Q: The target is Replication initiator protein A from Bacillota, as a partial sequence: MNDTYNNSTNHNHSNHTNHQQTEFNNDALKFQVLEELPQQLQDYLNKFEIREIRIIKSVLLKGKKSFNNAHDTYYRLEDVEFEIVSVLKRFKAMLLQKNETIEAMQGYLMQSIKAELEEIHALNMRRQNMKQHNIFNQ

The starting nanobody is: QLQLVESGGGLVQAGGSMRLSCAASGSISFELSGWHRQAPGKQRELVAAISGDRPDYDDSVKGRFTISRDNTKNTVYLQMNSLKVEDTAVYYCARSRYPFVLGGYWGQGTQVTVSS

Backbone model:
């Protein structure tokens, strides 16, 4: 919600100006962190605090990199943005149900992201094999 | 039958530049091309990839390396600037006719050594 109550300790006369400047800076920082992510992820993650966004983004990028290196693949977050948002929604639901924090459950999220990428990759390989099979059998 | 021919490696001082090339010997059109590297004692890692006209880079090389392609020569390039000792590795070209899977075709590797 509003985390700018530190403006009440400001010694100048413009408390309203300091509140607006703090919200502008927070919105600008959130936009800066989010702008490189695909739109579906931007839309969902905009609801989180900026510290949470930084953690989730770090886990997503590390998980993608780790998966791609292990499998010699080239998945970008744009290629899987809907599936990743679904993972994040289930992750958030789990955090609320178990009363856990994002900070504490980074490993769980990492494993969840990699598991989803494995499923997506298996589906893509099956589709690719079916396409090759149809070409040769014609 | 199809071969990827890598060239351009060698010894270079830190801060220097080097360009790697990877030419295909046939006329196969590739959907995805990229460069991996493997330093001694480390796992192979993807450094840069290009799909169509869209490049992508590992964070460790962003701003220093540029991947590009020349479809008339069926060649992909890796321009490496501001080289660091930690860039020392064998660099492998990988290319694929399919999206998402790199390495249907692999080069033999070219050594890049960056001395301090």
């Amino acid at each position: 919600m509003n985390d700018t109550y530190n403006n009440s300790t400001n010694h100048n006369h413009s408390n309203h100006t300091n509140h607006q400047q703090t919200e502008f800076n927070n919105d600008a920082l959130k936009f800066q962190v989010l702008e490189e992510l695909p739109q579906q992820l931007q839309d969902y993650l905009n609801k989180f605090e900026i510290r949470e966004i930084r953690i989730i983004k770090s886990v997503l990028l590390k998980g993608k990199k780790s998966f791609n290196n292990a499998h010699d693949t080239y998945y970008r977050l744009e290629d899987v943005e809907f599936e990743i948002v679904s993972v994040l929604k289930r992750f958030k639901a789990m955090l609320l149900q178990k009363n856990e924090t994002i900070e504490a459950m980074q490993g769980y999220l990492m494993q969840s992201i990699k598991a989803e990428l494995e499923e997506i990759h298996a589906l893509n390989m099956r589709r690719q094999n079916m396409k090759q099979h149809n070409i040769f059998n014609q | 039958q199809l071969q990827l021919v890598e060239s351009g490696g060698g010894l270079v001082q830190a801060g220097g530049s080097m360009r790697l090339s990877c030419a295909a010997s046939g006329s196969i059109s590739f959907e995805l091309s990229g460069w991996h590297r493997q330093a001694p004692g480390k796992q192979r890692e993807l450094v840069a990839a290009i799909s169509g006209d869209r490049p992508d880079y590992d964070d460790s090389v962003k701003g220093r390396f540029t991947i590009s392609r020349d479809n008339t020569k069926n060649t992909v390039y890796l321009q490496m600037n501001s080289l660091k000792v930690e860039d020392t590795a064998v660099y492998y070209c990988a290319r694929s006719r399919y999206p998402f899977v790199l390495g249907g075709y692999w080069g033999q590797g070219t050594q890049v050594t960056v001395s301090s």

A: All structures and outcomes here are computed rather than measured, with each effect drawn from a comparison of predicted interfaces.

Q: Numbering each chain sequentially, what does E31K/Y98N do to the nanobody?

A: Computed binding goes down. Glu31 in CDR1 has no stable contact, while Tyr98 in CDR3 rests against target Gln128 and hydrogen-bonds to Gln132. The candidate cannot be placed reliably, so its new contacts are unknown.

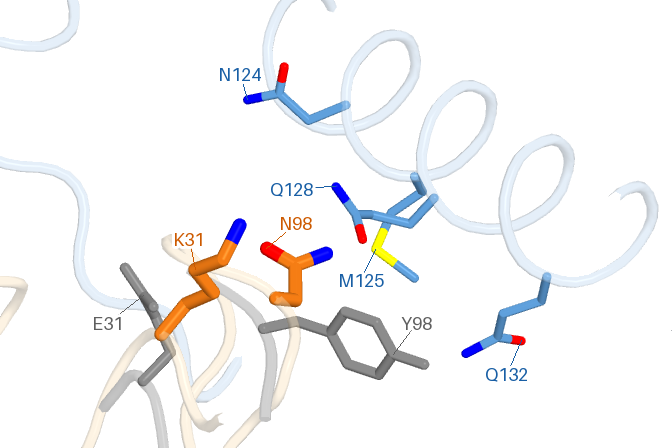
Y98N/E31K near target Gln128 and Gln132, with old side chains gray, new ones orange and target residues blue. In every panel, a dashed line is a polar contact in that particular model; a bond that most other predictions lack is treated as absent in the text.

Q: What about L32Y/D56I?

A: It ranks worse than the baseline, still the starting design. Binder Leu32 and Asp56 both lie against target Tyr74. A bulkier ring and a branched side chain may fit poorly around it, though no dependable pose shows this.

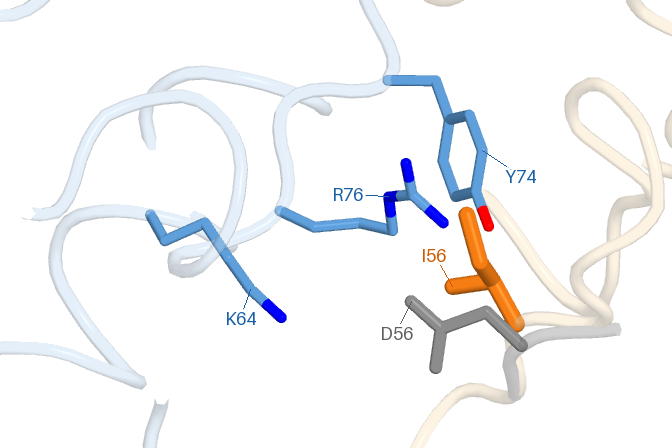
D56I overlaid on the earlier pose, with target Lys64, Tyr74 and Arg76.

Q: And R97P/F100G, both in CDR3?

A: Computed binding drops sharply, with no settled pose. Binder Arg97 has no consistent partner, but Phe100 pairs its backbone with target Tyr74 and packs against Tyr75, Asp79 and Asn124. Glycine removes the ring and proline restricts the backbone, so either could upset the loop.

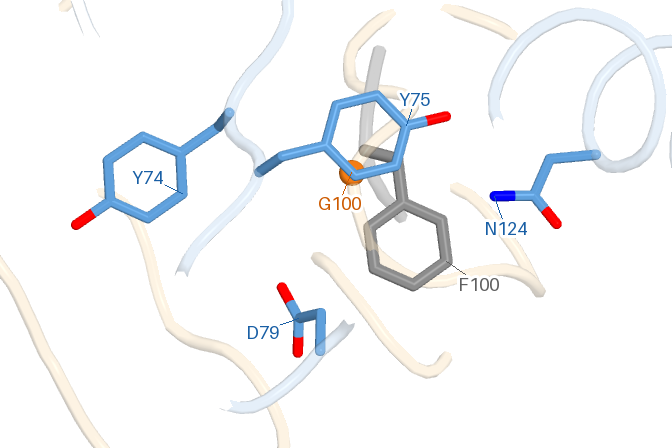
F100G with target Tyr74, Tyr75, Asp79 and Asn124.

Q: How does L102P fare alone?

A: It is predicted to be deleterious. Leu102 in CDR3 touches target Tyr74 and shares a backbone hydrogen bond with Asp72. Proline lacks an amide hydrogen and may break that pairing, though its placement is uncertain.

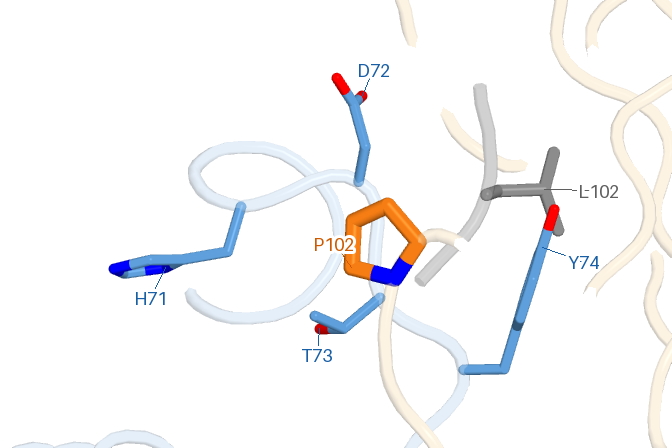
L102P with target Asp72, Thr73 and Tyr74.

Q: What happens with R54W/F100Q?

A: It ranks far worse. Arg54 in CDR2 forms a salt bridge with target Glu78, despite the like charge of Arg76 nearby. Tryptophan gives up both attraction and repulsion, while glutamine replaces the binder's Phe100 ring with a polar group. No clear pose emerges, and the effects cannot be separated.

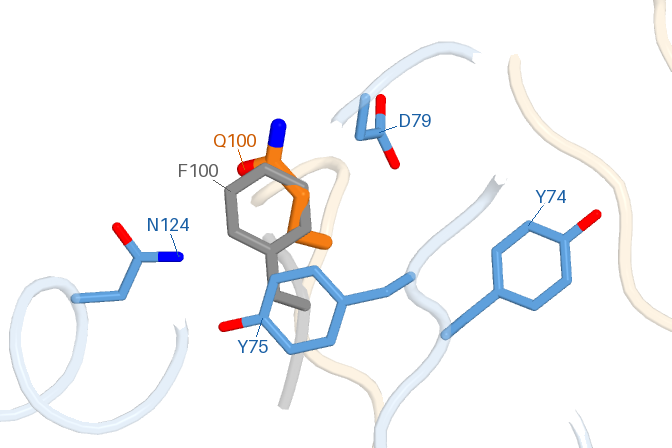
F100Q beside target Tyr75, Asp79 and Asn124.

Q: And D56M/F100R?

A: The pair is predicted to diminish binding. Methionine lengthens a side chain beside target Tyr74. Arginine could in principle pair with target Asp79, but no trustworthy structure supports that.

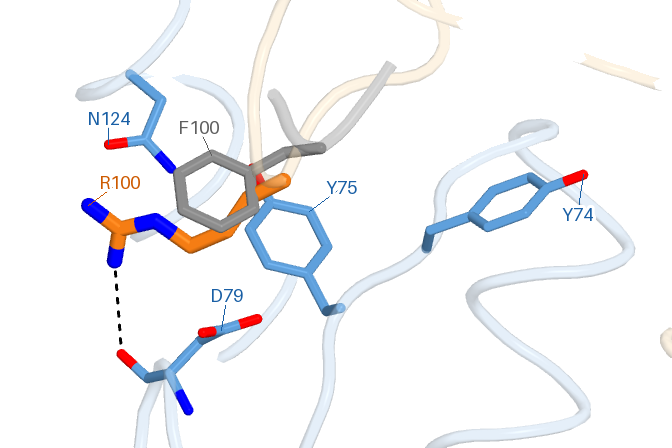
F100R with target Tyr74, Tyr75 and Asp79.

Q: What does A49L/F100H do?

A: Computed binding goes down, and the pose is unresolved. Ala49 in CDR2 sits against target Tyr74, where leucine may be too large. Histidine keeps a ring at binder position 100, but a smaller, more polar one.

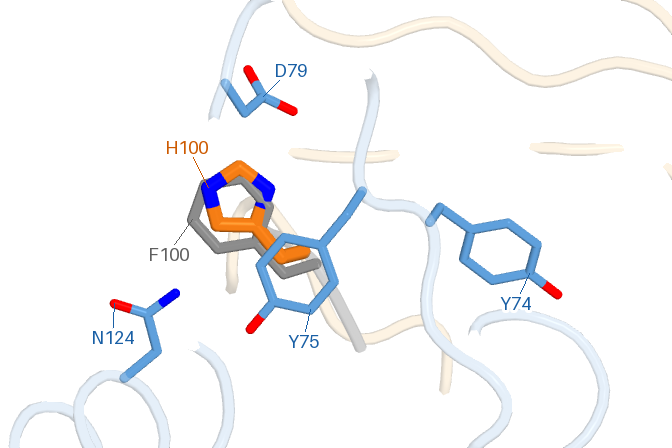
F100H near target Tyr74, Tyr75 and Asn124.

Q: How about D58Y/F100T?

A: It is predicted to be strongly deleterious. Binder Asp58 loses the charge behind its salt bridge with target Lys65, and threonine probably cannot cover Tyr75 as phenylalanine does. The new contacts are too uncertain to describe.

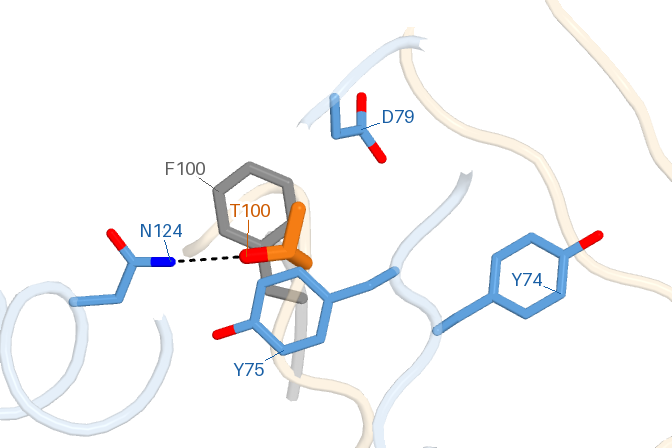
F100T with target Tyr75, Asp79 and Asn124.

Q: And A49V/L102K?

A: This is predicted to be neutral, so the baseline stays. Binder Val49 still meets target Tyr74, while Lys102 keeps the backbone bond to target Asp72 and packs along Asp72 and Thr73 instead of Tyr74. Other changes may cancel out: for example, binder Arg54 gains a salt bridge to target Asp79, while binder Arg44 loses one to Asp72.

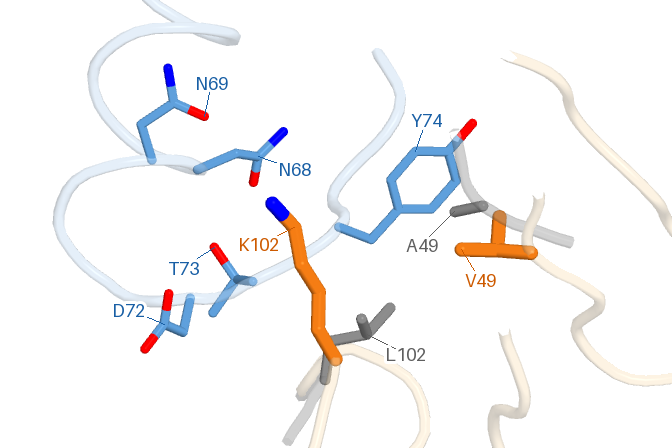
L102K/A49V with target Asp72, Thr73 and Tyr74.

Q: What comes of D56V/F100I?

A: Computed binding falls steeply, leaving no reliable pose. Both new side chains branch close to the backbone, which may suit the surface around target Tyr74 and Tyr75 less well than aspartate and a flat ring.

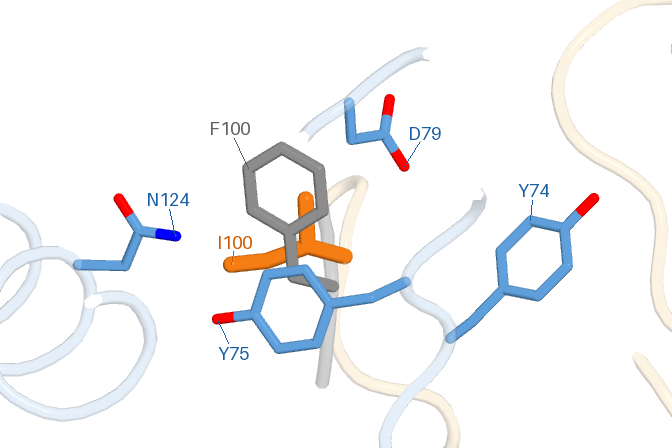
F100I overlaid on the earlier pose, with target Tyr74 and Tyr75.

Q: And Y98F/F100I?

A: It ranks worse, again without a clear placement. The binder gives up the hydroxyl that can bond to target Gln132, along with the ring against Tyr75. Every replacement of binder Phe100 so far accompanies a decline, though always alongside another mutation.

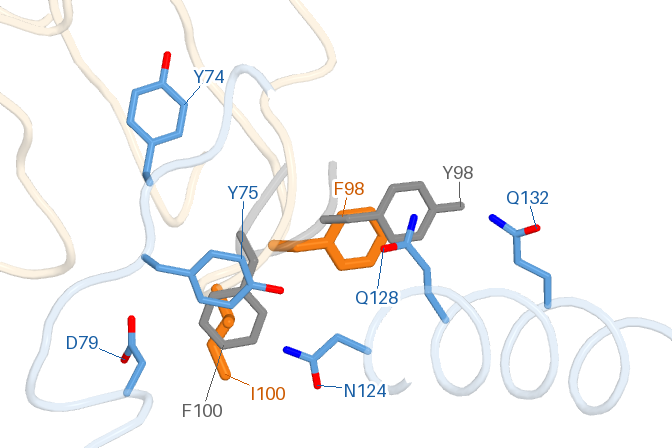
F100I/Y98F with target Tyr75, Gln128 and Gln132.

Q: What about Y98F/L102W?

A: Computed binding goes up sharply, and this becomes the baseline. Binder Trp102 keeps the backbone bond to target Asp72, spreads across Asp72, Thr73 and Tyr74, and adds a hydrogen bond to the Thr73 backbone. Binder Phe98 stays on target Gln128 without the Gln132 bond, and binder Phe100 loses its packing against target Asp79. The broad indole, with its hydrogen-bond donor, plausibly explains the gain, but the two mutations arrive together.

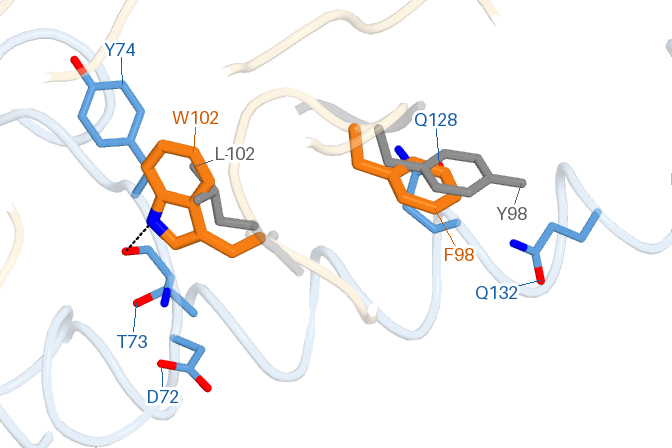
L102W/Y98F with target Asp72, Thr73, Tyr74 and Gln128.

Q: From there, what does W102P do?

A: It ranks far worse. Proline touches only target Asp72 and makes neither hydrogen bond. Target Tyr74 exchanges its contacts with binder Asp56 for ones with binder His36, which apparently does not compensate.

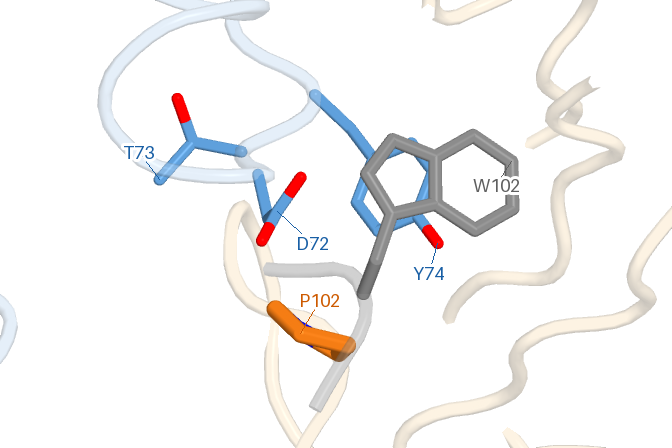
W102P with target Asp72, Thr73 and Tyr74.

Q: And S33A, in CDR1?

A: It is predicted to boost binding and joins Y98F/L102W in the baseline. Neither serine nor alanine holds a target contact, so the effect may be indirect. Binder Gln43 now meets target Asn69, Phe98 reaches target Met125, and the Pro99 backbone bonds to target Asn124. Meanwhile, binder Glu45 loses a salt bridge to target Lys65, and binder Phe100 no longer packs against Asn124.

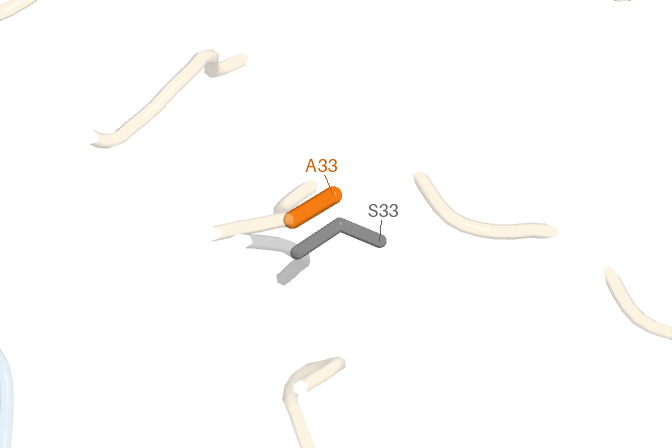
S33A, with no target residue close enough to draw.

Q: How does V101I/W102P compare?

A: Computed binding goes down a long way. Binder Val101 only grazes the target, whereas isoleucine packs against its helical His121, Asn124, Met125 and Gln128. Proline, however, forfeits the hydrogen bonds to target Asp72 and Thr73, probably the larger cost.

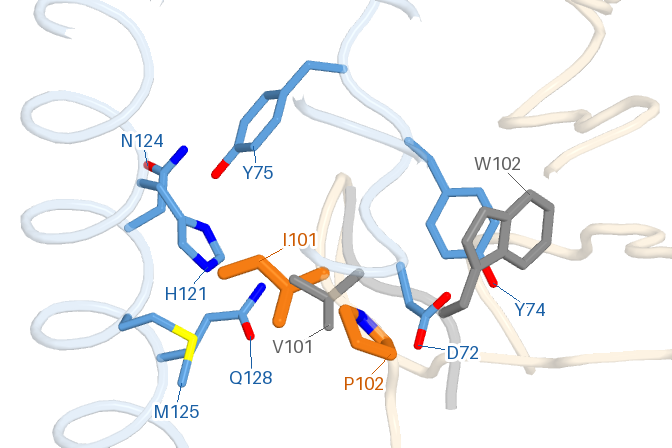
V101I/W102P with target Asp72, Tyr74, His121 and Met125.

Q: And W102P alone on this baseline?

A: It is predicted to be strongly deleterious, so the drop needs no second mutation. Again proline keeps only its packing against target Asp72, losing both hydrogen bonds and the cover over Thr73 and Tyr74.

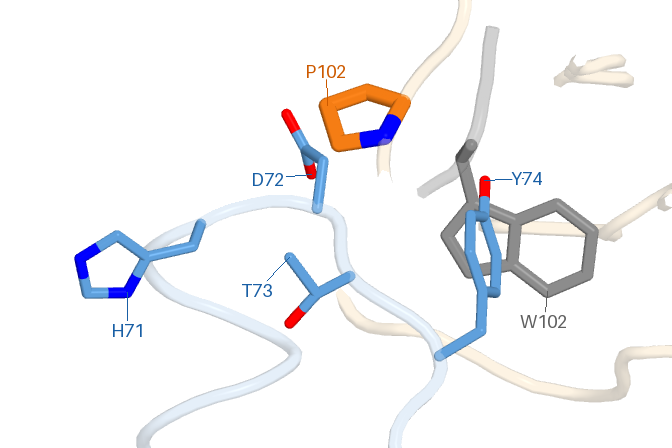
W102P beside target His71, Asp72, Thr73 and Tyr74.

Q: What about F100Y/W102P?

A: This candidate ranks far worse. Binder Tyr100 preserves the backbone bond to target Tyr74 and the packing against Tyr75 and Asp79. Proline shows the same losses as before, making it the likelier cause.

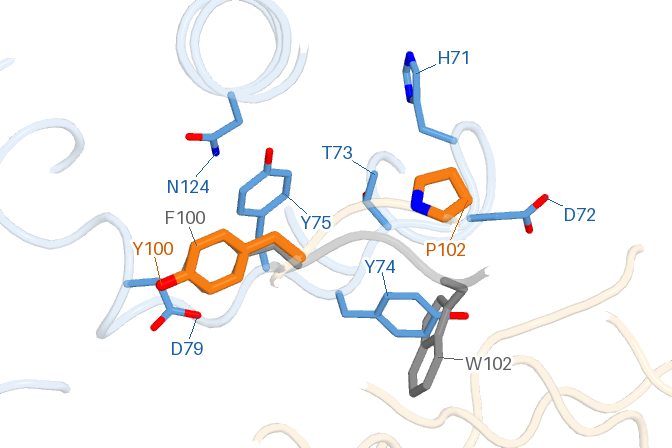
F100Y/W102P with target Asp72, Tyr74, Tyr75 and Asp79.

Q: And V101I by itself?

A: It is predicted to diminish binding. Isoleucine packs against target His121 and Met125, but binder Phe98 loses its Met125 contact and Pro99 its bond to target Asn124. The extra bulk may displace its CDR3 neighbors.

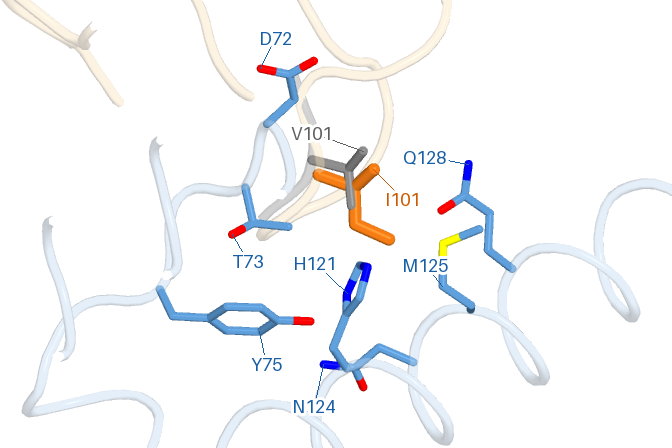
V101I with target His121, Asn124 and Met125.

Q: Which design ranks best overall?

A: S33A/Y98F/L102W ranks far better than the start, with a moderately confident predicted interface. Its sequence is: QLQLVESGGGLVQAGGSMRLSCAASGSISFELAGWHRQAPGKQRELVAAISGDRPDYDDSVKGRFTISRDNTKNTVYLQMNSLKVEDTAVYYCARSRFPFVWGGYWGQGTQVTVSS

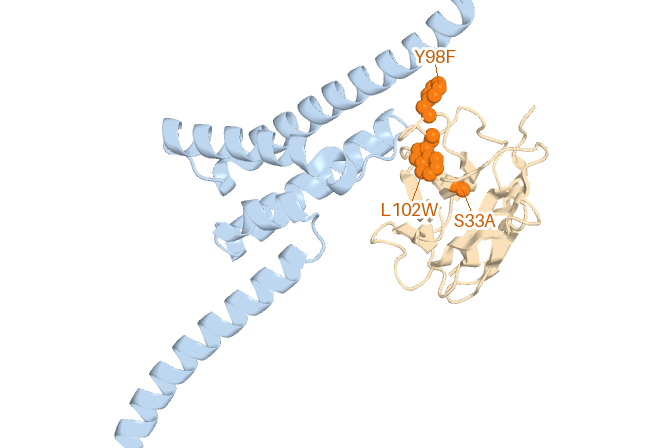
The final complex, with the target pale blue, the binder pale orange and mutated side chains as orange spheres.

Q: What does this target want from a binder?

A: The predictions favor a CDR3 that pairs its backbone with the target loop at Asp72 and Tyr74, through binder positions 102 and 100. They favor tryptophan at 102, together with phenylalanine at 98 against target Met125 and Gln128, and keeping phenylalanine at 100 against target Tyr75. In the binder, valine is preferred to isoleucine at 101, and alanine to serine at 33.

Around that core, the best design surrounds target Tyr74 with binder Leu32, Leu46, Ala49 and Asp56. Its Arg44, Arg54 and Asp58 form salt bridges to target Asp72, Glu78 and Lys65, respectively. The predictions argue most clearly against proline at 102 and, on the evidence of paired mutations only, against small, aliphatic or strongly polar replacements at 100.